Target, SCO4402 family protein from Paracidovorax avenae (possibly one domain of it): MSERIFKYPFLRRELLMCVQALSDKDYQREAWVNRKFPPGIEWDSLSVAVNFLFNDSGLSDDPAGAVGLFLLENEMDGIIEIMRRMDIIFEKYGDHCSDLDYISRPEWNDVIMSAKSLLALMVENNEKYKFDPSRVD
Starting binder, a 66-residue minibinder: MRRRRYPADDPRSIILAAFRLVAEYRRRGFPPEFIEEILEELEEFREEDPEAYEEALEEFRERYLR

Folding the sequences together gives this model.
């Protein structure tokens, strides 16, 4: 079968990587702060997730428009919540702090918990609809 | 902080995101097959909707390449 569950699998894959990174404080500490990257990438930072979610994807302005393209309807509330919680931090502390500073704030735990919840749902949906994010083709 | 954007389902939004991700994946050292996947999608857009492709390319150049 060649029919794709998401119209743009490459956007789904990027969204998953962003949400996964936001959900994992140990990864954030090792990759974003200590610059120890897992196999398969040579660089990552908080700005990658921020740029995708707020600048590149259209999700901050129109998450419903992404449904069927790289998002599912039941994932919208989770995306909205993650971005809302990130915006609270950026409004309070400014948008020019280091990654270490952001992940050290108490409010950052709320971002992590929202990302964990959304990731679990996205993984469950990927399995339900047989989408494998590790594959190109 | 944020710029006015096309709707998320607009072809121009998707094409702009694709150009951005190609640039980002190159900078981050991603395996070539992930970059090639996006380039194939961009070529399909160029063939199917050349006006949207050109508009998004101009926007990408203005925002990121100057």
């Amino acid at each position: 079968m060649s029919e794709r569950i998401f119209k743009y699998p490459f956007l789904r894959r990027e969204l998953l990587m962003c949400v996964q990174a936001l959900s994992d404080k140990d990864y954030q500490r090792e990759a974003w702060v200590n610059r120890k990257f897992p196999p398969g990438i040579e660089w990552d930072s908080l700005s990658v997730a921020v740029n995708f979610l707020f600048n590149d994807s259209g999700l901050s302005d129109d998450p419903a428009g992404a449904v069927g393209l790289f998002l599912l309807e039941n994932e919208m509330d989770g995306i909205i919540e993650i971005m809302r919680r990130m915006d609270i931090i950026f409004e309070k502390y400014g948008d020019h702090c280091s990654d270490l500073d952001y992940i050290s704030r108490p409010e950052w735990n709320d971002v992590i918990m929202s990302a964990k919840s959304l990731l679990a749902l996205m993984v469950e949906n990927n399995e339900k609809y047989k989408f494998d994010p590790s594959r190109v083709d | 902080m944020r710029r006015r954007r096309y709707p998320a389902d607009d072809p121009r939004s998707i094409i702009l995101a694709a150009f951005r991700l190609v640039a980002e994946y190159r900078r981050r050292g991603f395996p070539p097959e992930f970059i090639e996947e996006i380039l194939e999608e961009l070529e399909e857009f160029r063939e199917e909707d050349p006006e949207a492709y050109e508009e998004a390319l101009e926007e990408f150049r203005e925002r990121y390449l100057r």

Measured binding data play no part here; every structure and every outcome is computed.

The site on the target combines greasy surface with charge. Tyr8, Pro9, Phe10, Leu11 and Met17 supply much of the greasy part, with Arg13 and Glu14 among them. To one side lie Ile41, Glu42, Trp43, Asp44 and Val48; to another, Asn51, Phe52, Asn55 and Asp56 lead into a loop and a short helical stretch that include Gly58, Asp61, Asp62, Gly65 and Ala66. Val136 lies near the end of the chain.

The starting binder meets this surface mainly with an N-terminal loop and two helices. In the loop, binder Ala8 lies against target Gly58, Asp62 and Gly65. In helix 1, Ile14, Ala18 and Leu21 cover the greasy patch, Arg20 forms a salt bridge with target Asp56, and Arg28 reaches target Trp43 and Asp44. In helix 2, Phe34, Glu37, Ile38 and Glu41 line the side near target Phe10, Arg13 and Val136. This design is the first reference; each trial is compared with the reference of the moment.

Trial 1 makes the change Glu41Leu in helix 2, replacing an acid with a greasy side chain. Summary for Glu41Leu: a neutral change by prediction, so the reference stays as it is. Binder Glu41 forms a salt bridge with target Arg4 and lies against target Phe10. Leu41 gives up the salt bridge, keeps Phe10 and adds target Tyr8. A plausible reading is that the added greasy contact offsets the lost charge pairing.

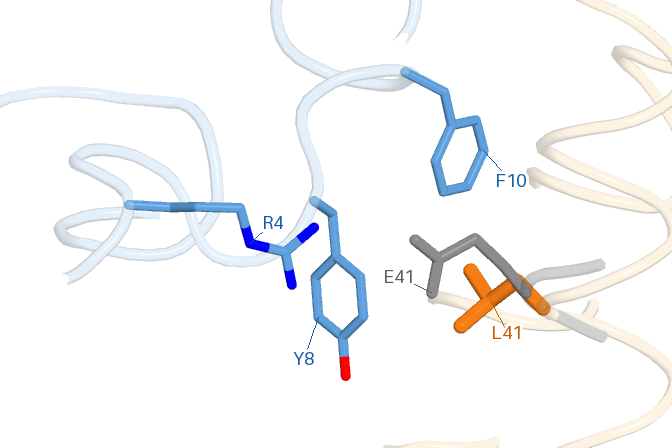
Close-up of Glu41Leu, with the old side chain gray, the new one orange and target residues Arg4, Tyr8 and Phe10 blue. In every panel, a dashed line is a polar contact in that particular model; the text follows the consensus of the predictions, so the two can differ.

Trial 2 makes the change Ile38Met, also in helix 2. With Ile38Met applied, binding to the target is presumably enhanced, and the design becomes the new reference. Both side chains rest against target Phe10, so the direct contact is much the same. Around it, binder Ile14 gains contact with Phe10 and Tyr25 with target Met17, while Phe34 loses target Arg13. The longer, unbranched methionine perhaps suits the neighboring side chains better, but the contacts only hint at this.

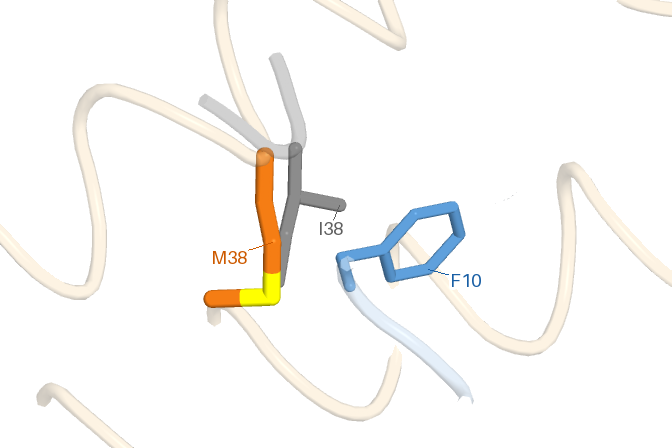
Close-up of Ile38Met beside target Phe10.

Trial 3 makes the change Arg2Lys in the N-terminal loop. Arg2Lys is predicted to leave binding to the target unchanged, and the reference is kept. Arg2 only grazes target Phe54 and Asn55, and Lys2 only grazes Asn55. The positive charge is preserved at a position with little contact to lose, which probably explains the result.

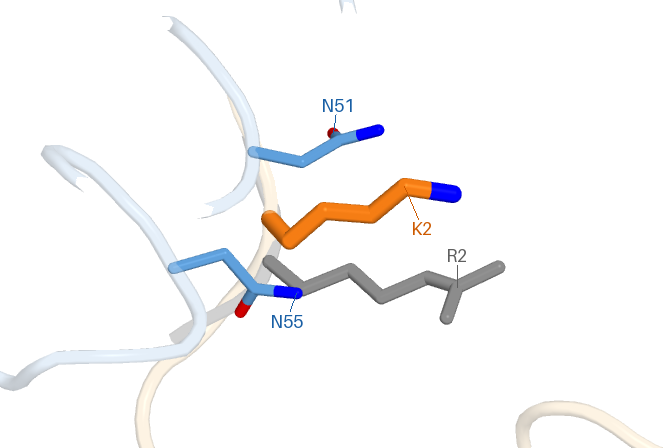
Close-up of Arg2Lys near target Asn51 and Asn55.

Trial 4 makes the change Arg2Phe, placing an aromatic ring at the same loop position. Predicted affinity after Arg2Phe stands level with that of the reference, which again carries forward. The phenylalanine has no lasting contact with the target, where Arg2 has only a glancing one. The position seems to tolerate both a charged and a greasy side chain because neither is much engaged.

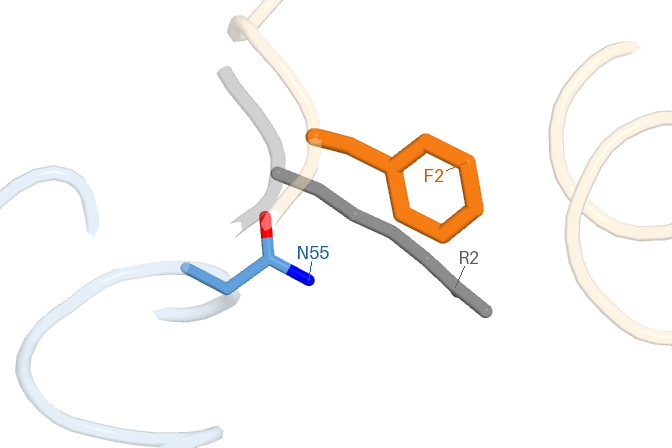
Close-up of Arg2Phe near target Asn55.

Trial 5 combines Met1Leu, at the start of the chain, with Glu41Tyr in helix 2. Binding of the binder after Met1Leu/Glu41Tyr is predicted to be far worse than that of the reference, which stays in place. Residue 1 has only slight contact before the change and none that lasts after it. Tyr41 replaces the salt bridge to target Arg4 with a hydrogen bond, keeps Phe10 and adds Tyr8. These local contacts do not account for so large a drop. Elsewhere, Ile14 loses target Phe10 and Arg28 loses a backbone pairing with target Trp43, but the two changes cannot be separated.

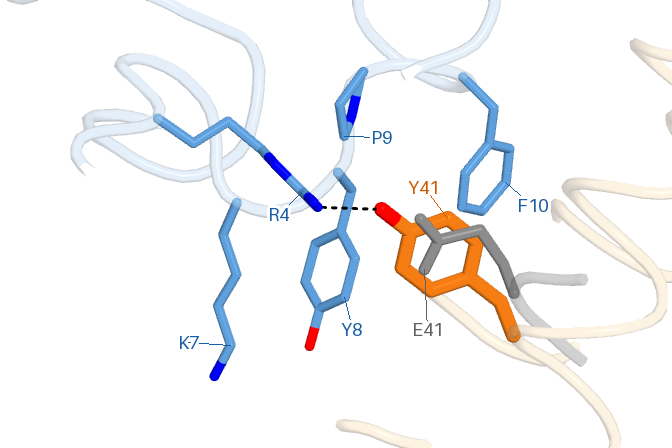
Close-up of Glu41Tyr with target residues Arg4, Lys7, Tyr8, Pro9 and Phe10.

Trial 6 combines Met1Glu with Phe30Asn, the latter in the loop between helices 1 and 2. By prediction, Met1Glu/Phe30Asn may render the binder less potent than the reference at binding the target, so the reference is kept. Phe30 lies against target Met17 and Ile41, whereas Asn30 merely grazes them and Gly40. Arg28 also loses its salt bridge with target Asp44 and its hydrogen bond to the backbone of Trp43. A small polar side chain is probably a poor substitute for an aromatic ring against greasy residues, though Met1Glu may contribute to the loss.

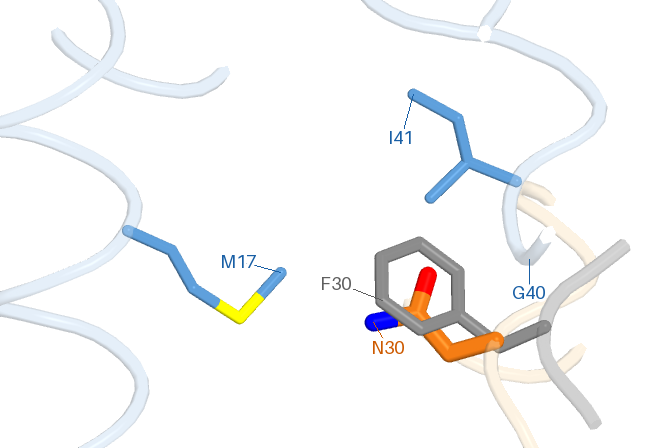
Close-up of Phe30Asn with target residues Met17, Gly40 and Ile41.

Trial 7 makes the change Phe34Trp in helix 2. Summary for Phe34Trp: a predicted improvement, and this design is the new reference. Phe34 lies against target Arg135. Trp34 instead covers target Arg13, Met17 and Ser134, and its side chain hydrogen-bonds to the backbone of Ser134. The whole binder also settles somewhat differently, and Arg5 gains a salt bridge with target Asp61, while Ile14 loses Phe10 and Tyr25 loses Met17. The larger aromatic side chain, which can also hydrogen-bond, likely helps, although the shift in position may share the effect.

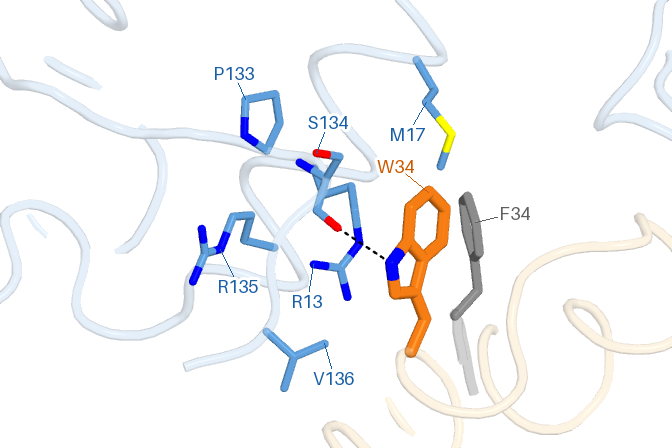
Close-up of Phe34Trp with target residues Arg13, Met17, Pro133, Ser134, Arg135 and Val136.

Trial 8 makes the change Arg28Tyr near the end of helix 1. With Arg28Tyr applied, binding to the target is presumably much reduced, and the reference stays. Arg28 forms a salt bridge with target Glu14, pairs through its backbone with Glu42 and lies against Trp43. Tyr28 keeps Trp43 and adds Val48, but loses both the salt bridge and the backbone pairing. Hydrogen bonds made by binder Ser13, Tyr25 and Trp34 disappear too. Losing the positive charge beside an acidic residue is a likely part of the cause.

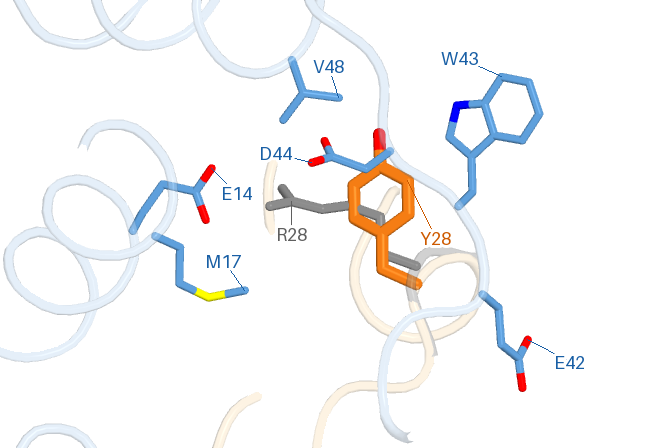
Close-up of Arg28Tyr with target residues Glu14, Met17, Glu42, Trp43, Asp44 and Val48.

Trial 9 makes the change Leu16Ile in helix 1. Leu16Ile is predicted to leave binding to the target unchanged, and the reference carries on. Leu16 has only passing contact with target Asp56; Ile16 rests against it more firmly. Meanwhile Ser13 loses its hydrogen bond to the Asp56 backbone, and Arg20 its salt bridge with Asp56. The two side chains are alike in size and greasiness, which fits a neutral result, even if the nearby losses might suggest otherwise.

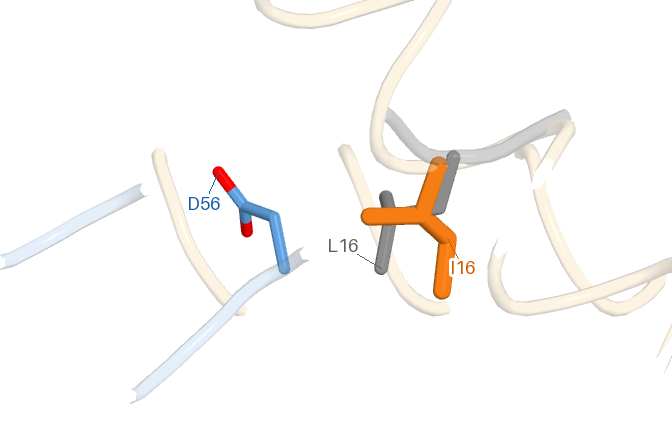
Close-up of Leu16Ile near target Asp56.

Trial 10 makes the change Ala8Pro in the N-terminal loop. Predicted affinity after Ala8Pro stands below that of the reference, which is retained. Ala8 nestles against target Gly58, Gly65 and Ala66. Pro8 keeps Gly65 and touches Asp62, but loses Gly58 and Ala66. Arg5 also loses its contact with Asp61, despite new contacts from Ile14 to Phe10 and from Tyr25 to Arg135. The bulkier proline probably fits less closely against these small target residues.

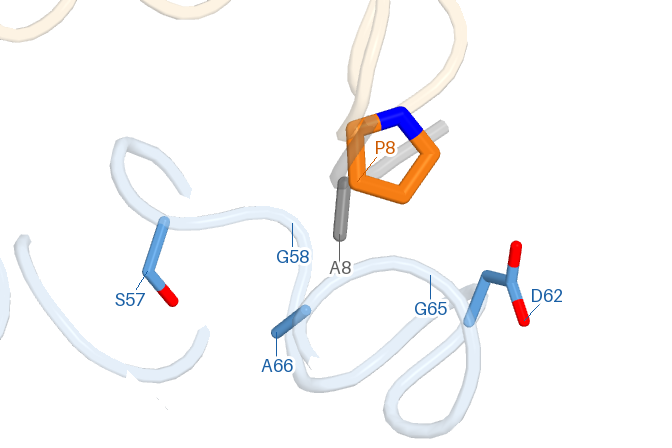
Close-up of Ala8Pro with target residues Ser57, Gly58, Asp62, Gly65 and Ala66.

Trial 11 makes the change Leu16His in helix 1. Binding of the binder after Leu16His is predicted to be worse than that of the reference, which does not change. Both side chains have only passing contact with target Asp56, so the direct contact explains little. Nearby, Ser13 loses its hydrogen bond to the Asp56 backbone, Arg20 loses contact with Asn51, and Trp34 with Ser134. A polar side chain may be less welcome here than a greasy one.

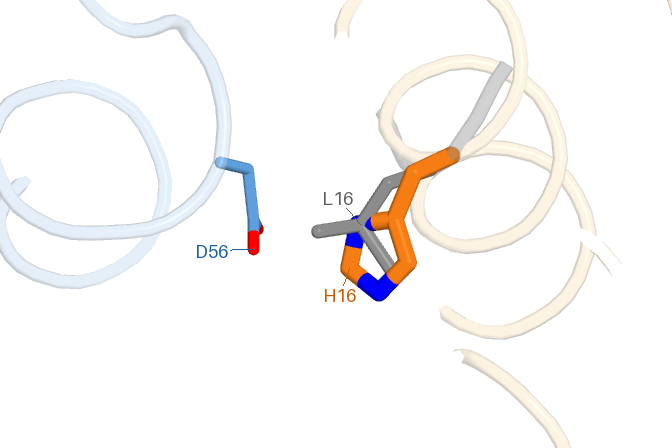
Close-up of Leu16His near target Asp56.

Trial 12 combines Arg28Met in helix 1 with Met38Tyr in helix 2. Arg28Met/Met38Tyr may render the binder, by prediction, far less potent than the reference at binding the target, and the reference is kept. Met28 retains Trp43, adds Asp44 and Val48, and pairs through its backbone with Glu42 and Trp43, but it has no charge to offer Glu14. Tyr38 keeps Phe10 and hydrogen-bonds to Arg135. The binder moves on the surface, and Arg5 loses its salt bridge with Asp61. The missing charge at position 28 is a plausible factor, but the trial does not isolate it.

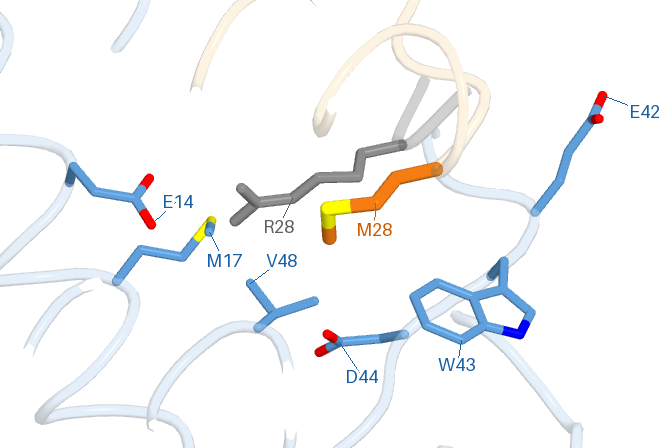
Close-up of Arg28Met with target residues Glu14, Met17, Glu42, Trp43, Asp44 and Val48.

Trial 13 combines Ala8Gly in the N-terminal loop with Glu37Lys in helix 2. Summary for Ala8Gly/Glu37Lys: a predicted setback, with the reference unchanged. Gly8 gives up the contacts of Ala8 with Gly58, Gly65 and Ala66 and only skims Leu69. Glu37 forms a salt bridge with target Arg13, whereas Lys37 brings a like charge close to it. The binder also shifts, and Arg5 loses Asp61. Swapping attraction for repulsion at Arg13 probably hurts, but the share due to each change is unknown.

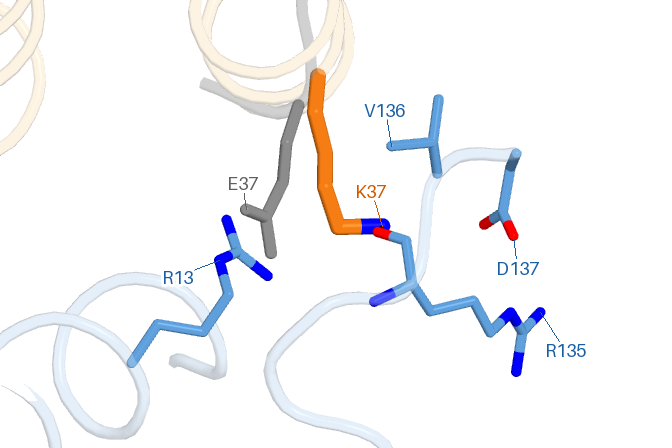
Close-up of Glu37Lys with target residues Arg13, Arg135, Val136 and Asp137, the old binder laid onto the new position.

Trial 14 makes the change Ile14Val in helix 1. With Ile14Val applied, binding to the target is presumably maintained, and the reference stays. Both side chains lie against target Tyr8 and Leu11, and Tyr25 gains contact with Glu14. Valine is slightly smaller but still greasy, which likely explains the small effect.

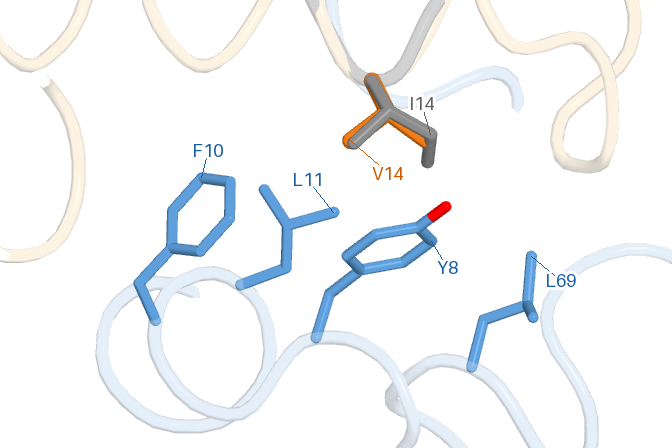
Close-up of Ile14Val with target residues Tyr8, Phe10, Leu11 and Leu69.

Trial 15 makes the change Glu33Arg at the start of helix 2, reversing the charge. Glu33Arg is predicted to weaken binding to the target by a large margin, and the reference holds. Glu33 rests against target Val136. Arg33 keeps that contact and adds a hydrogen bond to the backbone of Ser134. On contacts alone this looks like a gain, so they do not explain the result.

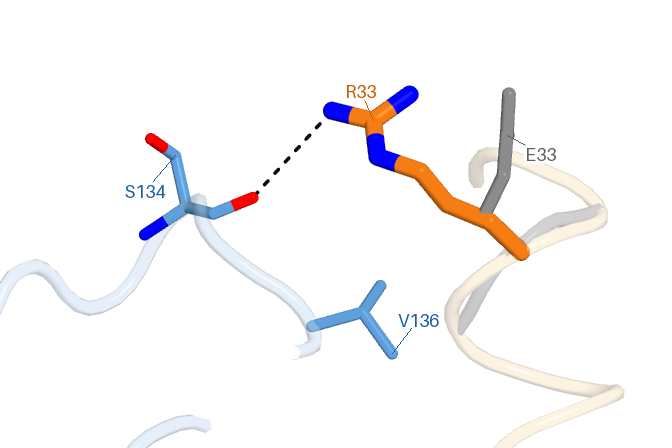
Close-up of Glu33Arg with target residues Ser134 and Val136.

Trial 16 combines Asp9Thr in the N-terminal loop with Arg28Ser in helix 1. Predicted affinity after Asp9Thr/Arg28Ser stands far below that of the reference, which is kept. In the reference, Asp9 lies against target Gly65 with a like charge close by at Asp62, and Arg28 holds Glu14, Glu42 and Trp43. The model offers no reliable placement for the changed binder, so its new contacts cannot be read. Short, uncharged Ser28 cannot replace the salt bridge to Glu14, a likely but unisolated reason.

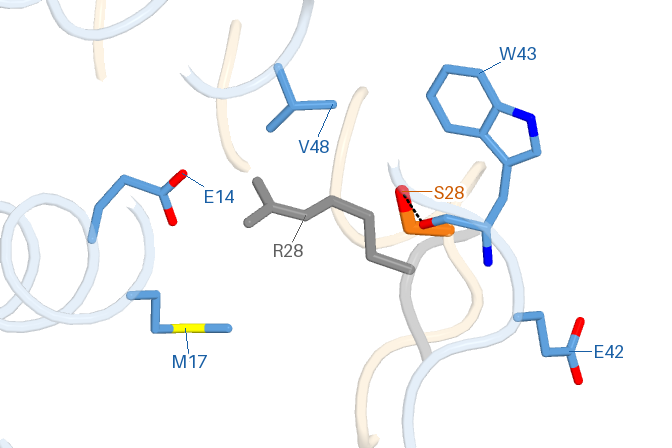
Close-up of Arg28Ser with target residues Glu14, Met17, Glu42, Trp43 and Val48.

Trial 17 combines Ala18Ser with Arg20Gln, both in helix 1. Binding of the binder after Ala18Ser/Arg20Gln is predicted to be far worse than that of the reference, which remains. Ala18 lies against target Phe10; Arg20 touches Asn51 and forms a salt bridge with Asp56. Here too the changed binder has no trustworthy placement. The pair adds polarity beside Phe10 and removes a charge facing Asp56; either could matter, and the trial cannot say which.

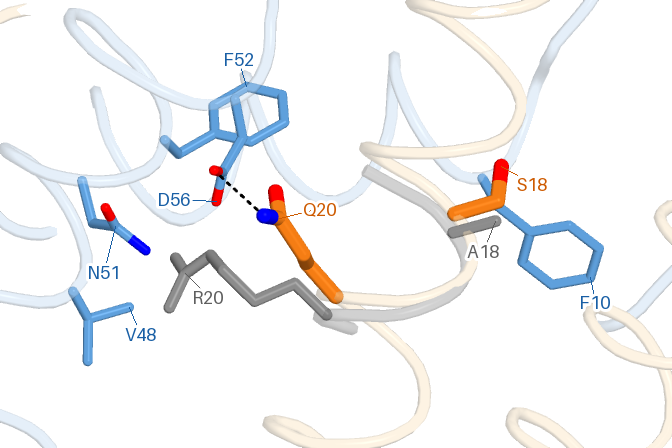
Close-up of Arg20Gln and Ala18Ser with target residues Phe10, Val48, Asn51, Phe52 and Asp56.

Trial 18 combines Arg20His in helix 1 with Glu41Thr in helix 2. By prediction, Arg20His/Glu41Thr may render the binder more potent than the reference at binding the target, and the design becomes the new reference. His20 keeps contact with target Asn51 and exchanges the salt bridge with Asp56 for a hydrogen bond. Thr41 keeps Phe10 and adds Tyr8, whereas Glu41 touches only Phe10 in the previous reference. An uncharged side chain may suit the aromatic pair better, but the gain belongs to the two changes together.

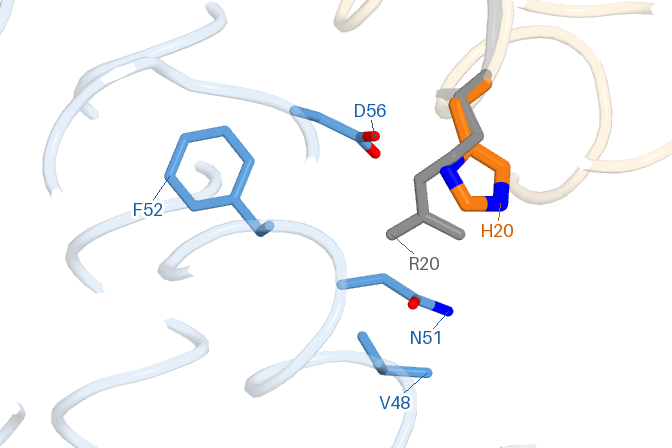
Close-up of Arg20His with target residues Val48, Asn51, Phe52 and Asp56.

The best design overall is the one from trial 18, which carries Ile38Met, Phe34Trp, Arg20His and Glu41Thr. It is predicted to bind far better than the starting binder.
Best design: MRRRRYPADDPRSIILAAFHLVAEYRRRGFPPEWIEEMLETLEEFREEDPEAYEEALEEFRERYLR

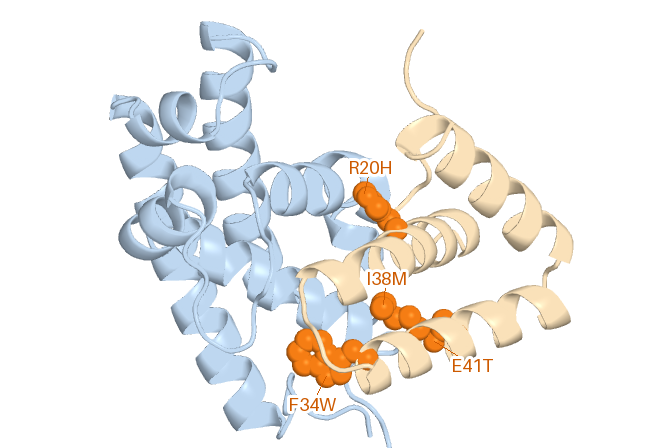
The whole complex, target pale blue and binder pale orange, with the side chains that differ from the starting binder shown as orange spheres.

Taken together, the predictions favor a binder that matches both the greasy and the charged parts of this site. Against target Tyr8, Phe10 and Leu11, they favor greasy side chains at positions 14 and 38: isoleucine and valine serve equally at 14, and methionine is preferred to isoleucine at 38. Position 34 favors tryptophan, which reaches Arg13, Met17 and Ser134.

Position 28 favors arginine, facing Glu14 and Trp43. Every replacement tried there comes with a large predicted loss, although only tyrosine is tested alone. Position 37 probably favors an acid opposite Arg13, and position 30 an aromatic ring near Met17; both lessons come from paired changes. Position 8 favors alanine: proline alone is predicted to be worse, and glycine is worse in company with Glu37Lys.

Position 20 calls for a partner to Asp56. Histidine appears in a better design and glutamine in a much worse one, each alongside another change. Position 41 is less settled: leucine is neutral on its own, while threonine and tyrosine go opposite ways in combinations. Position 16 has little direct contact, yet tolerates isoleucine better than histidine, and position 2 accepts quite different side chains.

What the predictions advise against is losing the positive charge at 28, reversing the charge at 33, and, with less certainty, placing a positive charge beside Arg13 or adding polarity next to Phe10. New contacts alone are not a safe guide, since several changes that gain them are still predicted to bind worse.